The target is a DUF7344 domain-containing protein from Natrinema.

Target sequence: MTGHSPKAGVAERGDPDEQSFDVVFDLLANQRRRYVLRCLQKFEDRIALTDVADEIARWENETNHMDISEEEVERVATSLYHVHIPKLADADVVEYDQEQNVVALSKNAEQLEPFLVSVTE

Starting binder: MKKLRKKLKQLLQIIKFIIQFFKYILRKIKSGELKNDKDIKEAIRIIRRAIDLLYIFIKENFN

A model of the two together, with the target as the first chain:
């Protein structure tokens, strides 16, 4: 019953699950964004944005001790919330639930899986 | 010396990212997903961006 689903008279590159190399490069050139994706791969489930921020803060400071202040974690979390998560979500790489403040990998991220695993070591 | 080691580790991560990104591009070419000249030209431009990323990191971290 449903006919065609024309996207418009003006075709855009990057239509449905295709992304240009520039978009993928911009997403993954930032180290925090690479680490976000690694955390999400590792846990394979939805995790709190604040837990991701804690992991990143610890990784950036190379410490397992309690040197990481709540202020540092909140600063990372603020950066993730305002900058990095929106970019990842716009590219359909993550899914973010703003009400529960949890994030997960989207289906699009599976195409990049081997690349992400190798980058985050 | 530990500060230098951290910077070298970060540099290696950038290099790994670039190598894996080129592997990603090659995988797309082999699968036939890159038949468009625009996509191939974008891949070549990414080489320039990768070099720029390395240069900026080295300049800011080893000056």
């Amino acid at each position: 019953m449903t006919g065609h689903s024309p996207k418009a008279g003006v075709a855009e590159r990057g239509d449905p699950d295709e992304q240009s190399f520039d978009v993928v490069f911009d997403l993954l050139a930032n180290q925090r964004r690479r680490y976000v994706l690694r955390c999400l791969q590792k846990f394979e489930d939805r995790i709190a944005l604040t837990d991701v921020a804690d992991e990143i803060a610890r990784w950036e400071n190379e410490t397992n001790h309690m040197d990481i202040s709540e202020e540092e974690v909140e600063r990372v979390a603020t950066s993730l919330y305002h900058v990095h998560i929106p970019k990842l979500a716009d590219a359909d790489v993550v899914e973010y639930d703003q009400e529960q403040n949890v994030v997960a990998l989207s289906k699009n991220a599976e195409q990049l899986e081997p690349f992400l695993v190798s980058v985050t070591e | 010396m530990k500060k230098l080691r951290k910077k070298l580790k970060q540099l290696l991560q950038i290099i790994k990212f670039i190598i894996q990104f080129f592997k990603y591009i090659l995988r797309k070419i082999k699968s036939g997903e890159l038949k468009n000249d625009k996509d191939i030209k974008e891949a070549i431009r990414i080489i320039r961006r990768a070099i720029d990323l390395l240069y900026i990191f080295i300049k800011e971290n080893f000056n």

All structures and binding outcomes here are predictions from computer models of the target–binder complex, not measurements.

## Round 1: Positions 16, 17 and 38

Say we build Lys16→Arg/Phe17→Thr/Lys38→Glu into the starting binder. Is the prediction a gain, a loss or no real change in binding?

Result: A predicted loss. In the starting design, Phe17 on the binder's first helix rests against target Phe25, Leu28, Ala29, Arg34 and Val119. Binder Lys16 only grazes the target, and Lys38, on the second helix, sits near the like charge of target Arg13. Glutamate could relieve that repulsion, but small, polar threonine probably cannot cover the patch the ring did. The variant cannot be placed reliably, so this is inference, and the starting design remains the current lead.

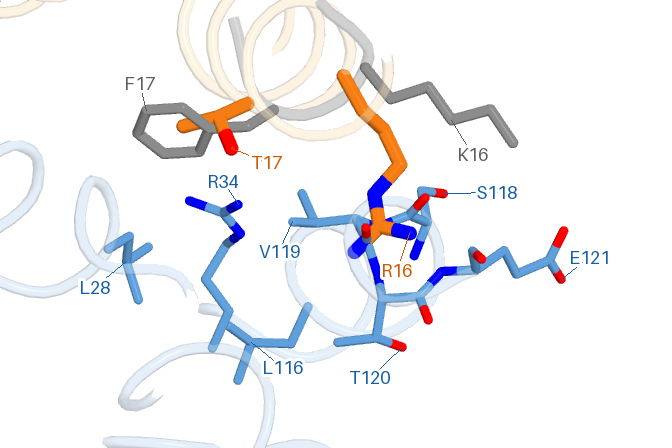
Phe17→Thr and Lys16→Arg laid onto the earlier pose near target Leu28, Arg34, Ser118 and Glu121, with old side chains gray, new ones orange and target residues blue. Here and below, any dashes link polar atoms that lie close in one sampled model; only those that persist from model to model count as bonds in the text.

## Round 2: Position 10

Does Gln10→Tyr bring about stronger predicted binding than the current lead's?

Result: No, predicted binding weakens. Gln10, on the binder's first helix, only brushes target Gln31, and with tyrosine the binding arrangement becomes uncertain. A rigid ring may suit this polar spot poorly, though so light a contact explains little.

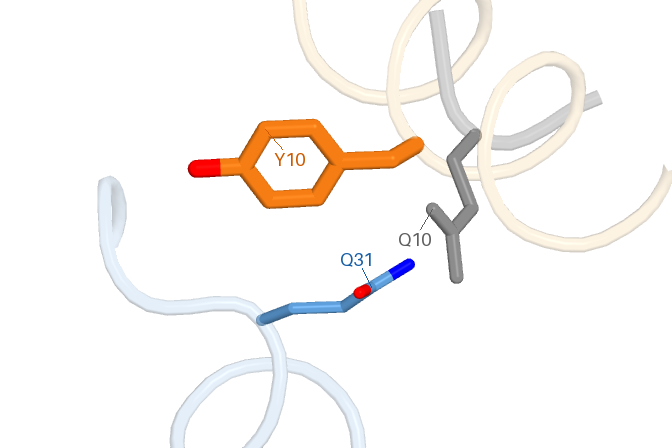
Gln10→Tyr laid onto the earlier pose beside target Gln31.

## Round 3: Positions 13, 17 and 20

With Gln13→Asn/Phe17→Tyr/Gln20→Phe, is modeled binding tightened or loosened?

Result: Loosened, by the look of the model. In the current lead, binder Gln13 hydrogen-bonds to the backbone of target Glu121, and binder Gln20 lies against target Phe115 and Ser118. Asparagine shortens the reach at 13, tyrosine brings a hydroxyl to the largely nonpolar patch at 17, and phenylalanine adds bulk at 20. With no dependable structure for the variant, any of these could be responsible.

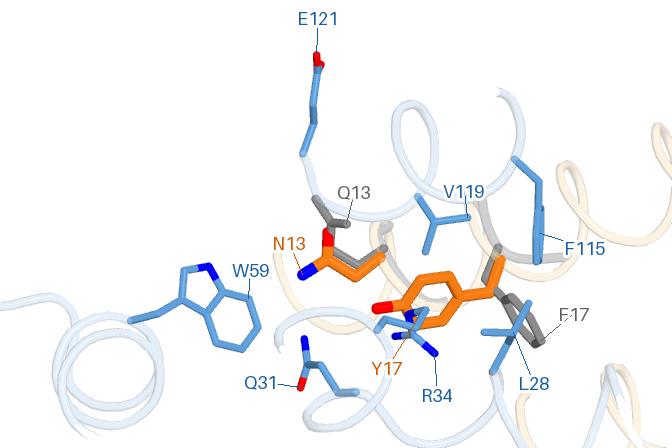
Phe17→Tyr and Gln13→Asn laid onto the earlier pose among target Leu28, Gln31, Arg34 and Glu121.

## Round 4: Position 16

Suppose the binder carries Lys16→Gln. Should we expect a gain, a loss or no real change in binding?

Result: A predicted gain. Lys16, on the binder's first helix, skims target Ser118 and Glu121, and glutamine makes no lasting contact at all. The contacts do not explain the improvement, although shedding a positive charge may help on a helix that passes target Arg34. Gln16 joins the current lead.

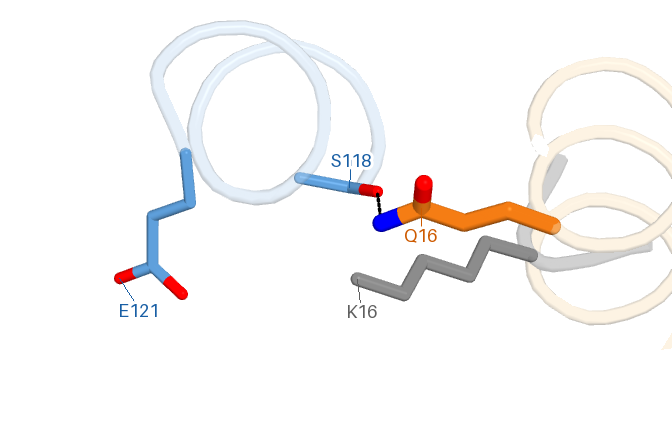
Lys16→Gln with target Ser118 and Glu121.

## Round 5: Position 13

Is Gln13→Glu predicted to bind more strongly than the current lead?

Result: Yes, stronger binding is predicted. In the current lead, binder Gln13 hydrogen-bonds to target Gln31 and Tyr35. Glutamate, much the same shape, nestles against target Gln31 and Trp59 and forms a salt bridge with Arg38. That pairing of opposite charges is the likely benefit.

Elsewhere, binder Lys9 gains a hydrogen bond to the backbone of target Trp59, and binder Gln20 and Lys23 meet target Pro114, while binder Lys6 loses its bond to the backbone of target Glu60. Glu13 is carried forward.

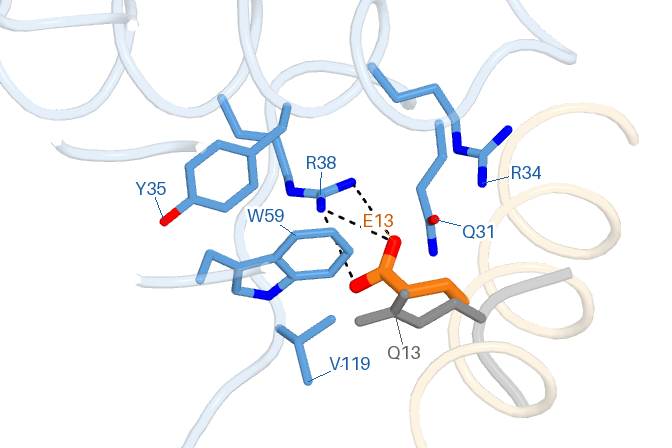
Gln13→Glu among target Gln31, Arg34, Tyr35, Arg38 and Trp59.

## Round 6: Positions 6, 17 and 42

Do Lys6→Arg/Phe17→Ile/Glu42→Lys tighten or loosen binding in the model?

Result: Predicted binding loosens sharply. Beforehand, binder Lys6 is just within reach of target Glu60 and Glu62, and Glu42, on the second helix, leans on target Phe21. Binder Phe17 spans target Phe25, Leu28, Ala29, Arg34 and Phe115. Isoleucine is hydrophobic too, but its shorter, branched side chain may be a poor substitute for a flat ring. The variant's placement is uncertain, and no single replacement can be blamed.

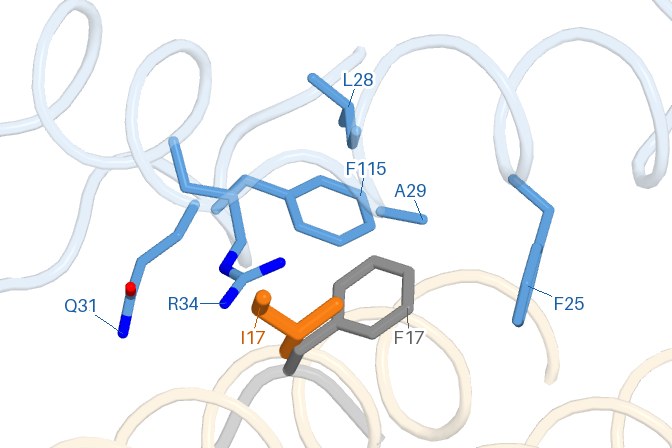
Phe17→Ile laid onto the earlier pose by target Phe25, Leu28, Ala29, Arg34 and Phe115.

## Round 7: Positions 13, 16, 20 and 21

Say we introduce Glu13→Gln/Gln16→Lys/Gln20→Lys/Phe21→Leu. Gain, loss or no real change in predicted binding?

Result: A large predicted loss. The first two replacements undo the earlier gains, including the charge that pairs with target Arg38. The others disturb binder Gln20, which hydrogen-bonds to the backbone of target Pro114, and binder Phe21, which sits among target Phe21, Val24, Phe25 and Phe115. Added positive charge and a lost aromatic ring could both hurt, but the model offers no trustworthy arrangement to check.

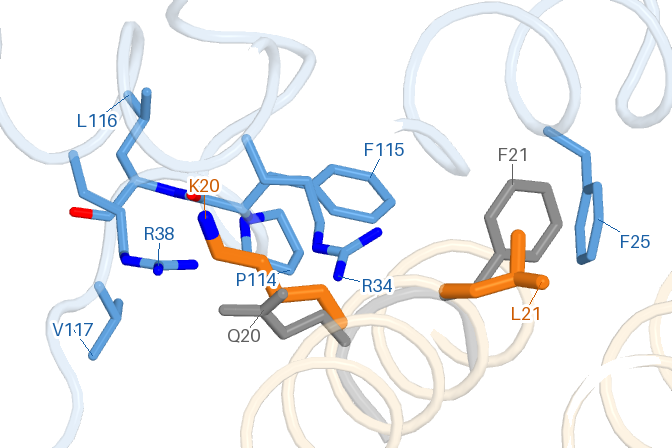
Gln20→Lys and Phe21→Leu laid onto the earlier pose near target Phe25, Pro114, Phe115 and Val117.

## Round 8: Position 1

Does Met1→Pro give stronger computed binding than the current lead?

Result: No, computed binding weakens greatly. Position 1 lies in the loop at the very start of the binder, where neither methionine nor proline keeps any contact with the target. The interface offers no explanation, and Met1 stays in the current lead.

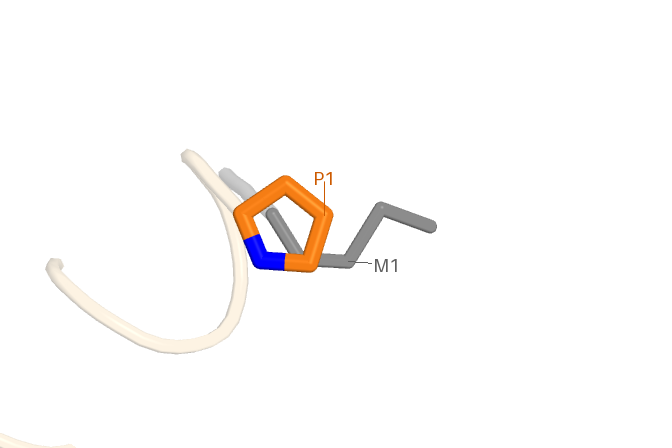
Met1→Pro, with no target residue near enough to be drawn.

## Round 9: Position 46

With Ile46→Ala, is binding expected to tighten or loosen?

Result: Seemingly neither, in the prediction. Ile46, on the binder's second helix, touches target Phe21 and Phe25, whereas alanine reaches only Phe21. Binder Glu42 also slips off target Phe21, while binder Lys6 gains a hydrogen bond to the backbone of target Glu60 and a contact with Glu62. The bulk at 46 appears dispensable, but the current lead is unchanged.

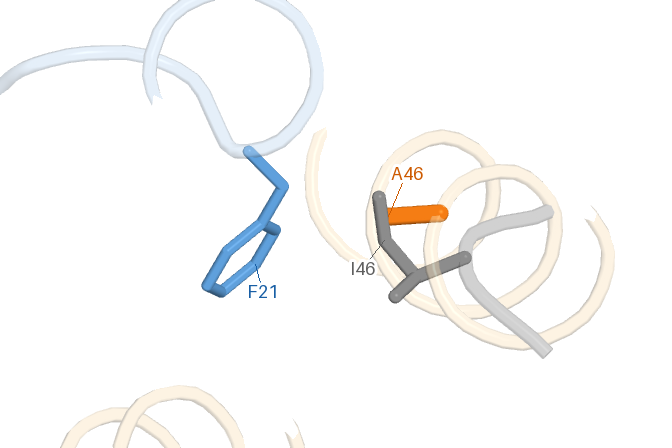
Ile46→Ala beside target Phe21, with the old binder laid onto the new pose.

## Round 10: Positions 20, 21 and 31

Suppose we make Gln20→Asn/Phe21→Met/Ser31→Thr. Does the model give a gain, a loss or no real change in binding?

Result: A large modeled loss. Asparagine at binder position 20 exchanges the hydrogen bond to target Pro114's backbone for bonds to the backbones of Phe115 and Val117. Methionine at 21 still meets target Phe25 and Phe115 but loses target Phe21 and Val24. Binder position 31 stays clear of the target.

Binder Phe17 and Lys23 lose contacts too, although Lys6 and Gln10 gain some. Thinner packing around the target's phenylalanines plausibly outweighs the new bonds.

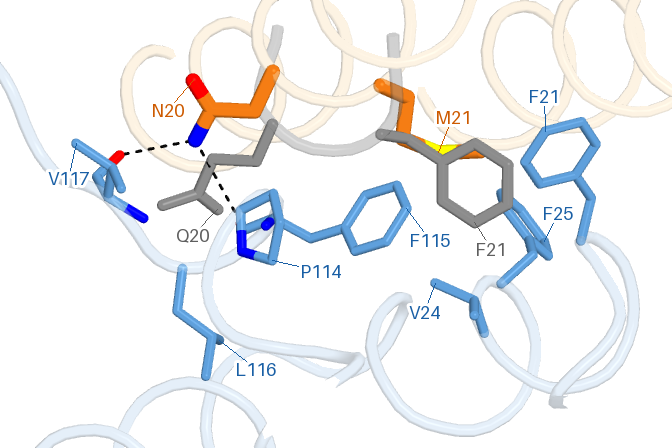
Gln20→Asn and Phe21→Met with target Phe21, Val24, Phe25, Pro114, Phe115 and Val117.

## Round 11: Positions 5, 20 and 21

Does Arg5→Glu/Gln20→Asn/Phe21→Met strengthen predicted binding over the current lead?

Result: No, predicted binding is far weaker. Arg5, early in the binder's first helix, lies against Glu62 in a target loop, so glutamate would set acid against acid. The variant has no reliable docking arrangement. Since Asn20 and Met21 also appear in the previous round's loss, the charge reversal need not be the main cause.

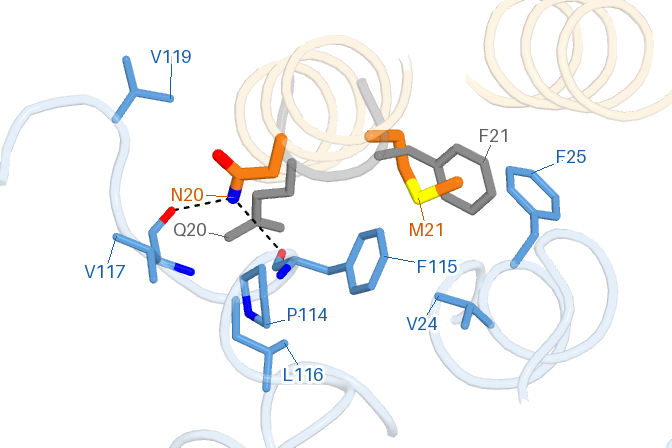
Gln20→Asn and Phe21→Met near target Val24, Phe25, Pro114, Phe115 and Val117.

## Round 12: Positions 6, 24 and 42

With Lys6→Arg/Tyr24→Val/Glu42→Lys, is computed binding tightened or loosened?

Result: Tightened, judging by the model. Where binder Lys6 made only glancing contact, arginine settles along target Glu60, Asn61 and Glu62, hydrogen-bonding to Asn61 and, through a backbone bond, to Glu62. Valine at 24 keeps tyrosine's contacts with target Pro114 and Phe115 but gives up Phe21, Val24 and Leu112. Binder Lys42 only grazes target Ser20, Phe21 and Asp22.

Binder Arg5 gains a salt bridge with target Glu62 and binder Gln10 engages target Gln31, while binder Phe17 and Gln20 shed some packing. A better hold on the acidic stretch may explain the gain, though no replacement is isolated. Arg6 and Lys42 also appeared in round 6, which casts suspicion on Ile17 there. All three replacements enter the current lead.

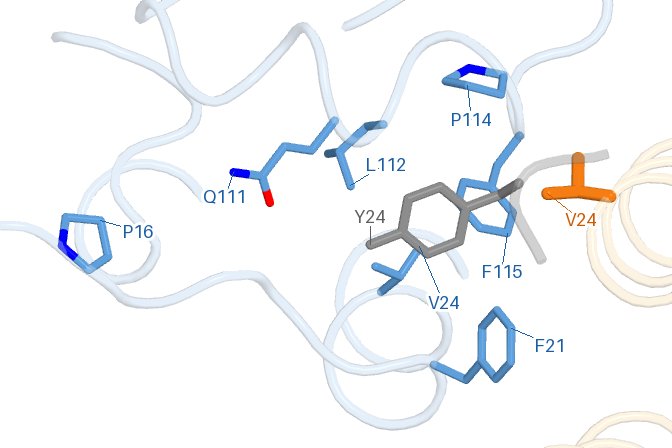
Tyr24→Val with target Phe21, Val24, Leu112, Pro114 and Phe115.

## Round 13: Position 9

Say we put Lys9→Arg into the binder. Is a gain, a loss or no real change in binding predicted?

Result: No real change is predicted. From the binder's first helix, either side chain hydrogen-bonds to the backbone of target Trp59 and rests against Trp59 and Glu62. Both are long and positive, which seems to be enough here. The current lead keeps Lys9.

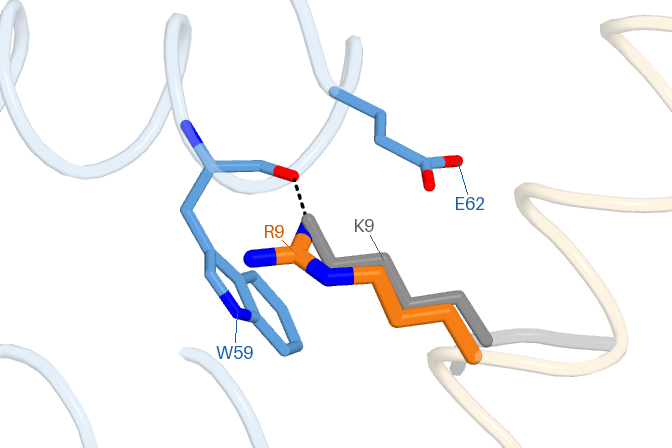
Lys9→Arg beside target Trp59 and Glu62.

## Round 14: Positions 1, 14, 28 and 46

Does Met1→Pro/Ile14→Leu/Lys28→Phe/Ile46→Ala yield stronger modeled binding than the current lead?

Result: Yes, modeled binding is stronger. Binder position 1 remains out of contact, and Leu14, like isoleucine, just skims target Gln31 and Arg34. Late in the binder's first helix, Phe28 takes over lysine's contact with target Phe21. Binder Ala46 keeps that same partner but loses target Asp22 and Phe25. Binder Leu53 now reaches target Phe25, while binder Phe17 and Phe21 give up some packing.

A ring at 28 may suit target Phe21 better than a charged chain, but it is never tested alone. On an earlier design, Pro1 alone was much worse and Ala46 alone was neutral, so context may matter. All four are carried forward.

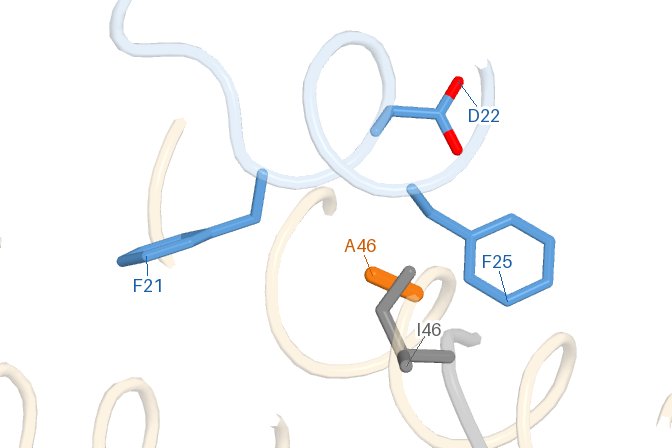
Ile46→Ala near target Phe21, Asp22 and Phe25.

## Round 15: Positions 10, 17 and 20

With Gln10→Asn/Phe17→Ile/Gln20→Asn, does the prediction show tighter or looser binding?

Result: Much looser, by the look of the prediction. Binder Asn10 gains a hydrogen bond to target Arg34 but loses the backbone bond with Gln31 and the contact with Trp59. Binder Ile17 adds target Phe25 and Val119 to Leu28 and Arg34, and binder Asn20 bonds to the backbones of target Phe115 and Val117 instead of Pro114.

The binder shifts: its Lys2 and Gln16 find new contacts, but Arg5 and Lys9 lose contact with target Glu62, and Lys9 loses its bond to Trp59's backbone. The shorter side chains may settle in at that anchor's expense.

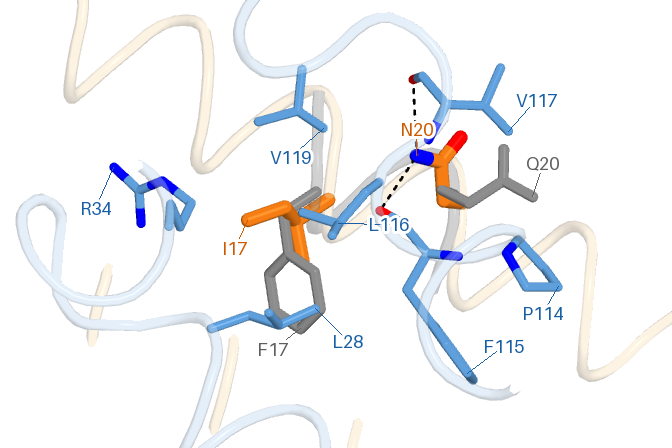
Gln20→Asn and Phe17→Ile near target Leu28, Arg34, Pro114, Phe115 and Val117, with the old binder laid onto the new pose.

## Round 16: Positions 10, 13 and 21

Suppose the binder takes Gln10→Glu/Glu13→Gln/Phe21→Leu. Gain, loss or no real change in computed binding?

Result: A large computed loss. Binder Glu13 forms salt bridges with target Arg34 and Arg38 and a hydrogen bond with Gln31, whereas glutamine keeps only the contact with Trp59. Binder Glu10 does not take over those bridges, and it loses target Gln31. Binder Leu21 retains target Phe115 but not Phe25. Gains elsewhere, including a salt bridge from binder Arg6 to target Glu60, evidently fall short. The acid seems to be needed at 13 specifically, as round 5 also suggests.

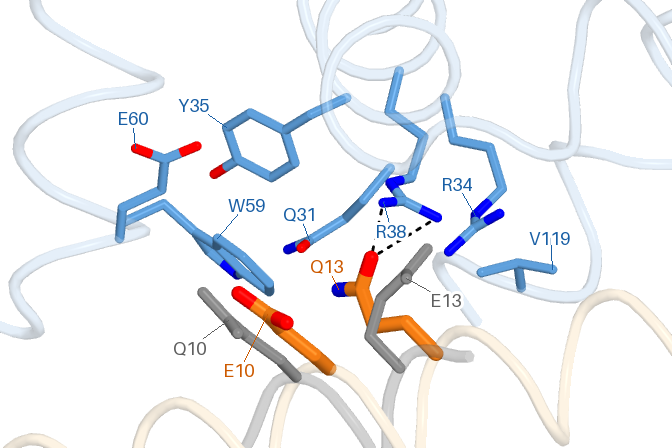
Glu13→Gln and Gln10→Glu among target Gln31, Arg34, Arg38 and Trp59.

## What the predictions favor

The best design overall comes from round 14. It has a confidently modeled interface and is predicted to bind far better than the starting binder.

Final binder: PKKLRRKLKQLLELIQFIIQFFKVILRFIKSGELKNDKDIKKAIRAIRRAIDLLYIFIKENFN

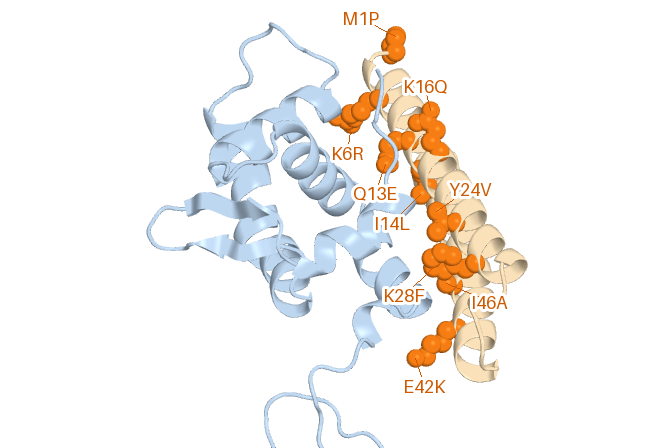
The whole final complex, with the target pale blue, the binder pale orange and the side chains that differ from the start as orange spheres.

The predictions favor charges matched to each part of the target. Binder position 13 wants glutamate, facing target Arg34 and Arg38. Positions 5, 6 and 9 suit long, positive side chains along target Trp59 to Glu62, with lysine or arginine serving at 9. Binder Arg45 and Arg49 pair with target Asp22, and Arg49 also with Asp26, though neither is varied. At 16, neutral glutamine is preferred to lysine.

The nonpolar interface centers on target Phe21, Phe25, Leu28 and Phe115. The models favor phenylalanine at binder positions 17 and 21, with hydrophobic support from Val24, Ile25, Phe28, Leu34, Ala50 and Leu53. Alanine suffices at 46. Glutamine at 10 and 20 supplies hydrogen bonds with target Gln31 and the backbone of Pro114.

The predictions discourage removing the charge at 13 or placing tyrosine at 10. Every variant that replaces binder Phe17, Gln20 or Phe21 also fares worse, though always with other replacements present, so those three are best kept without assuming that each is indispensable.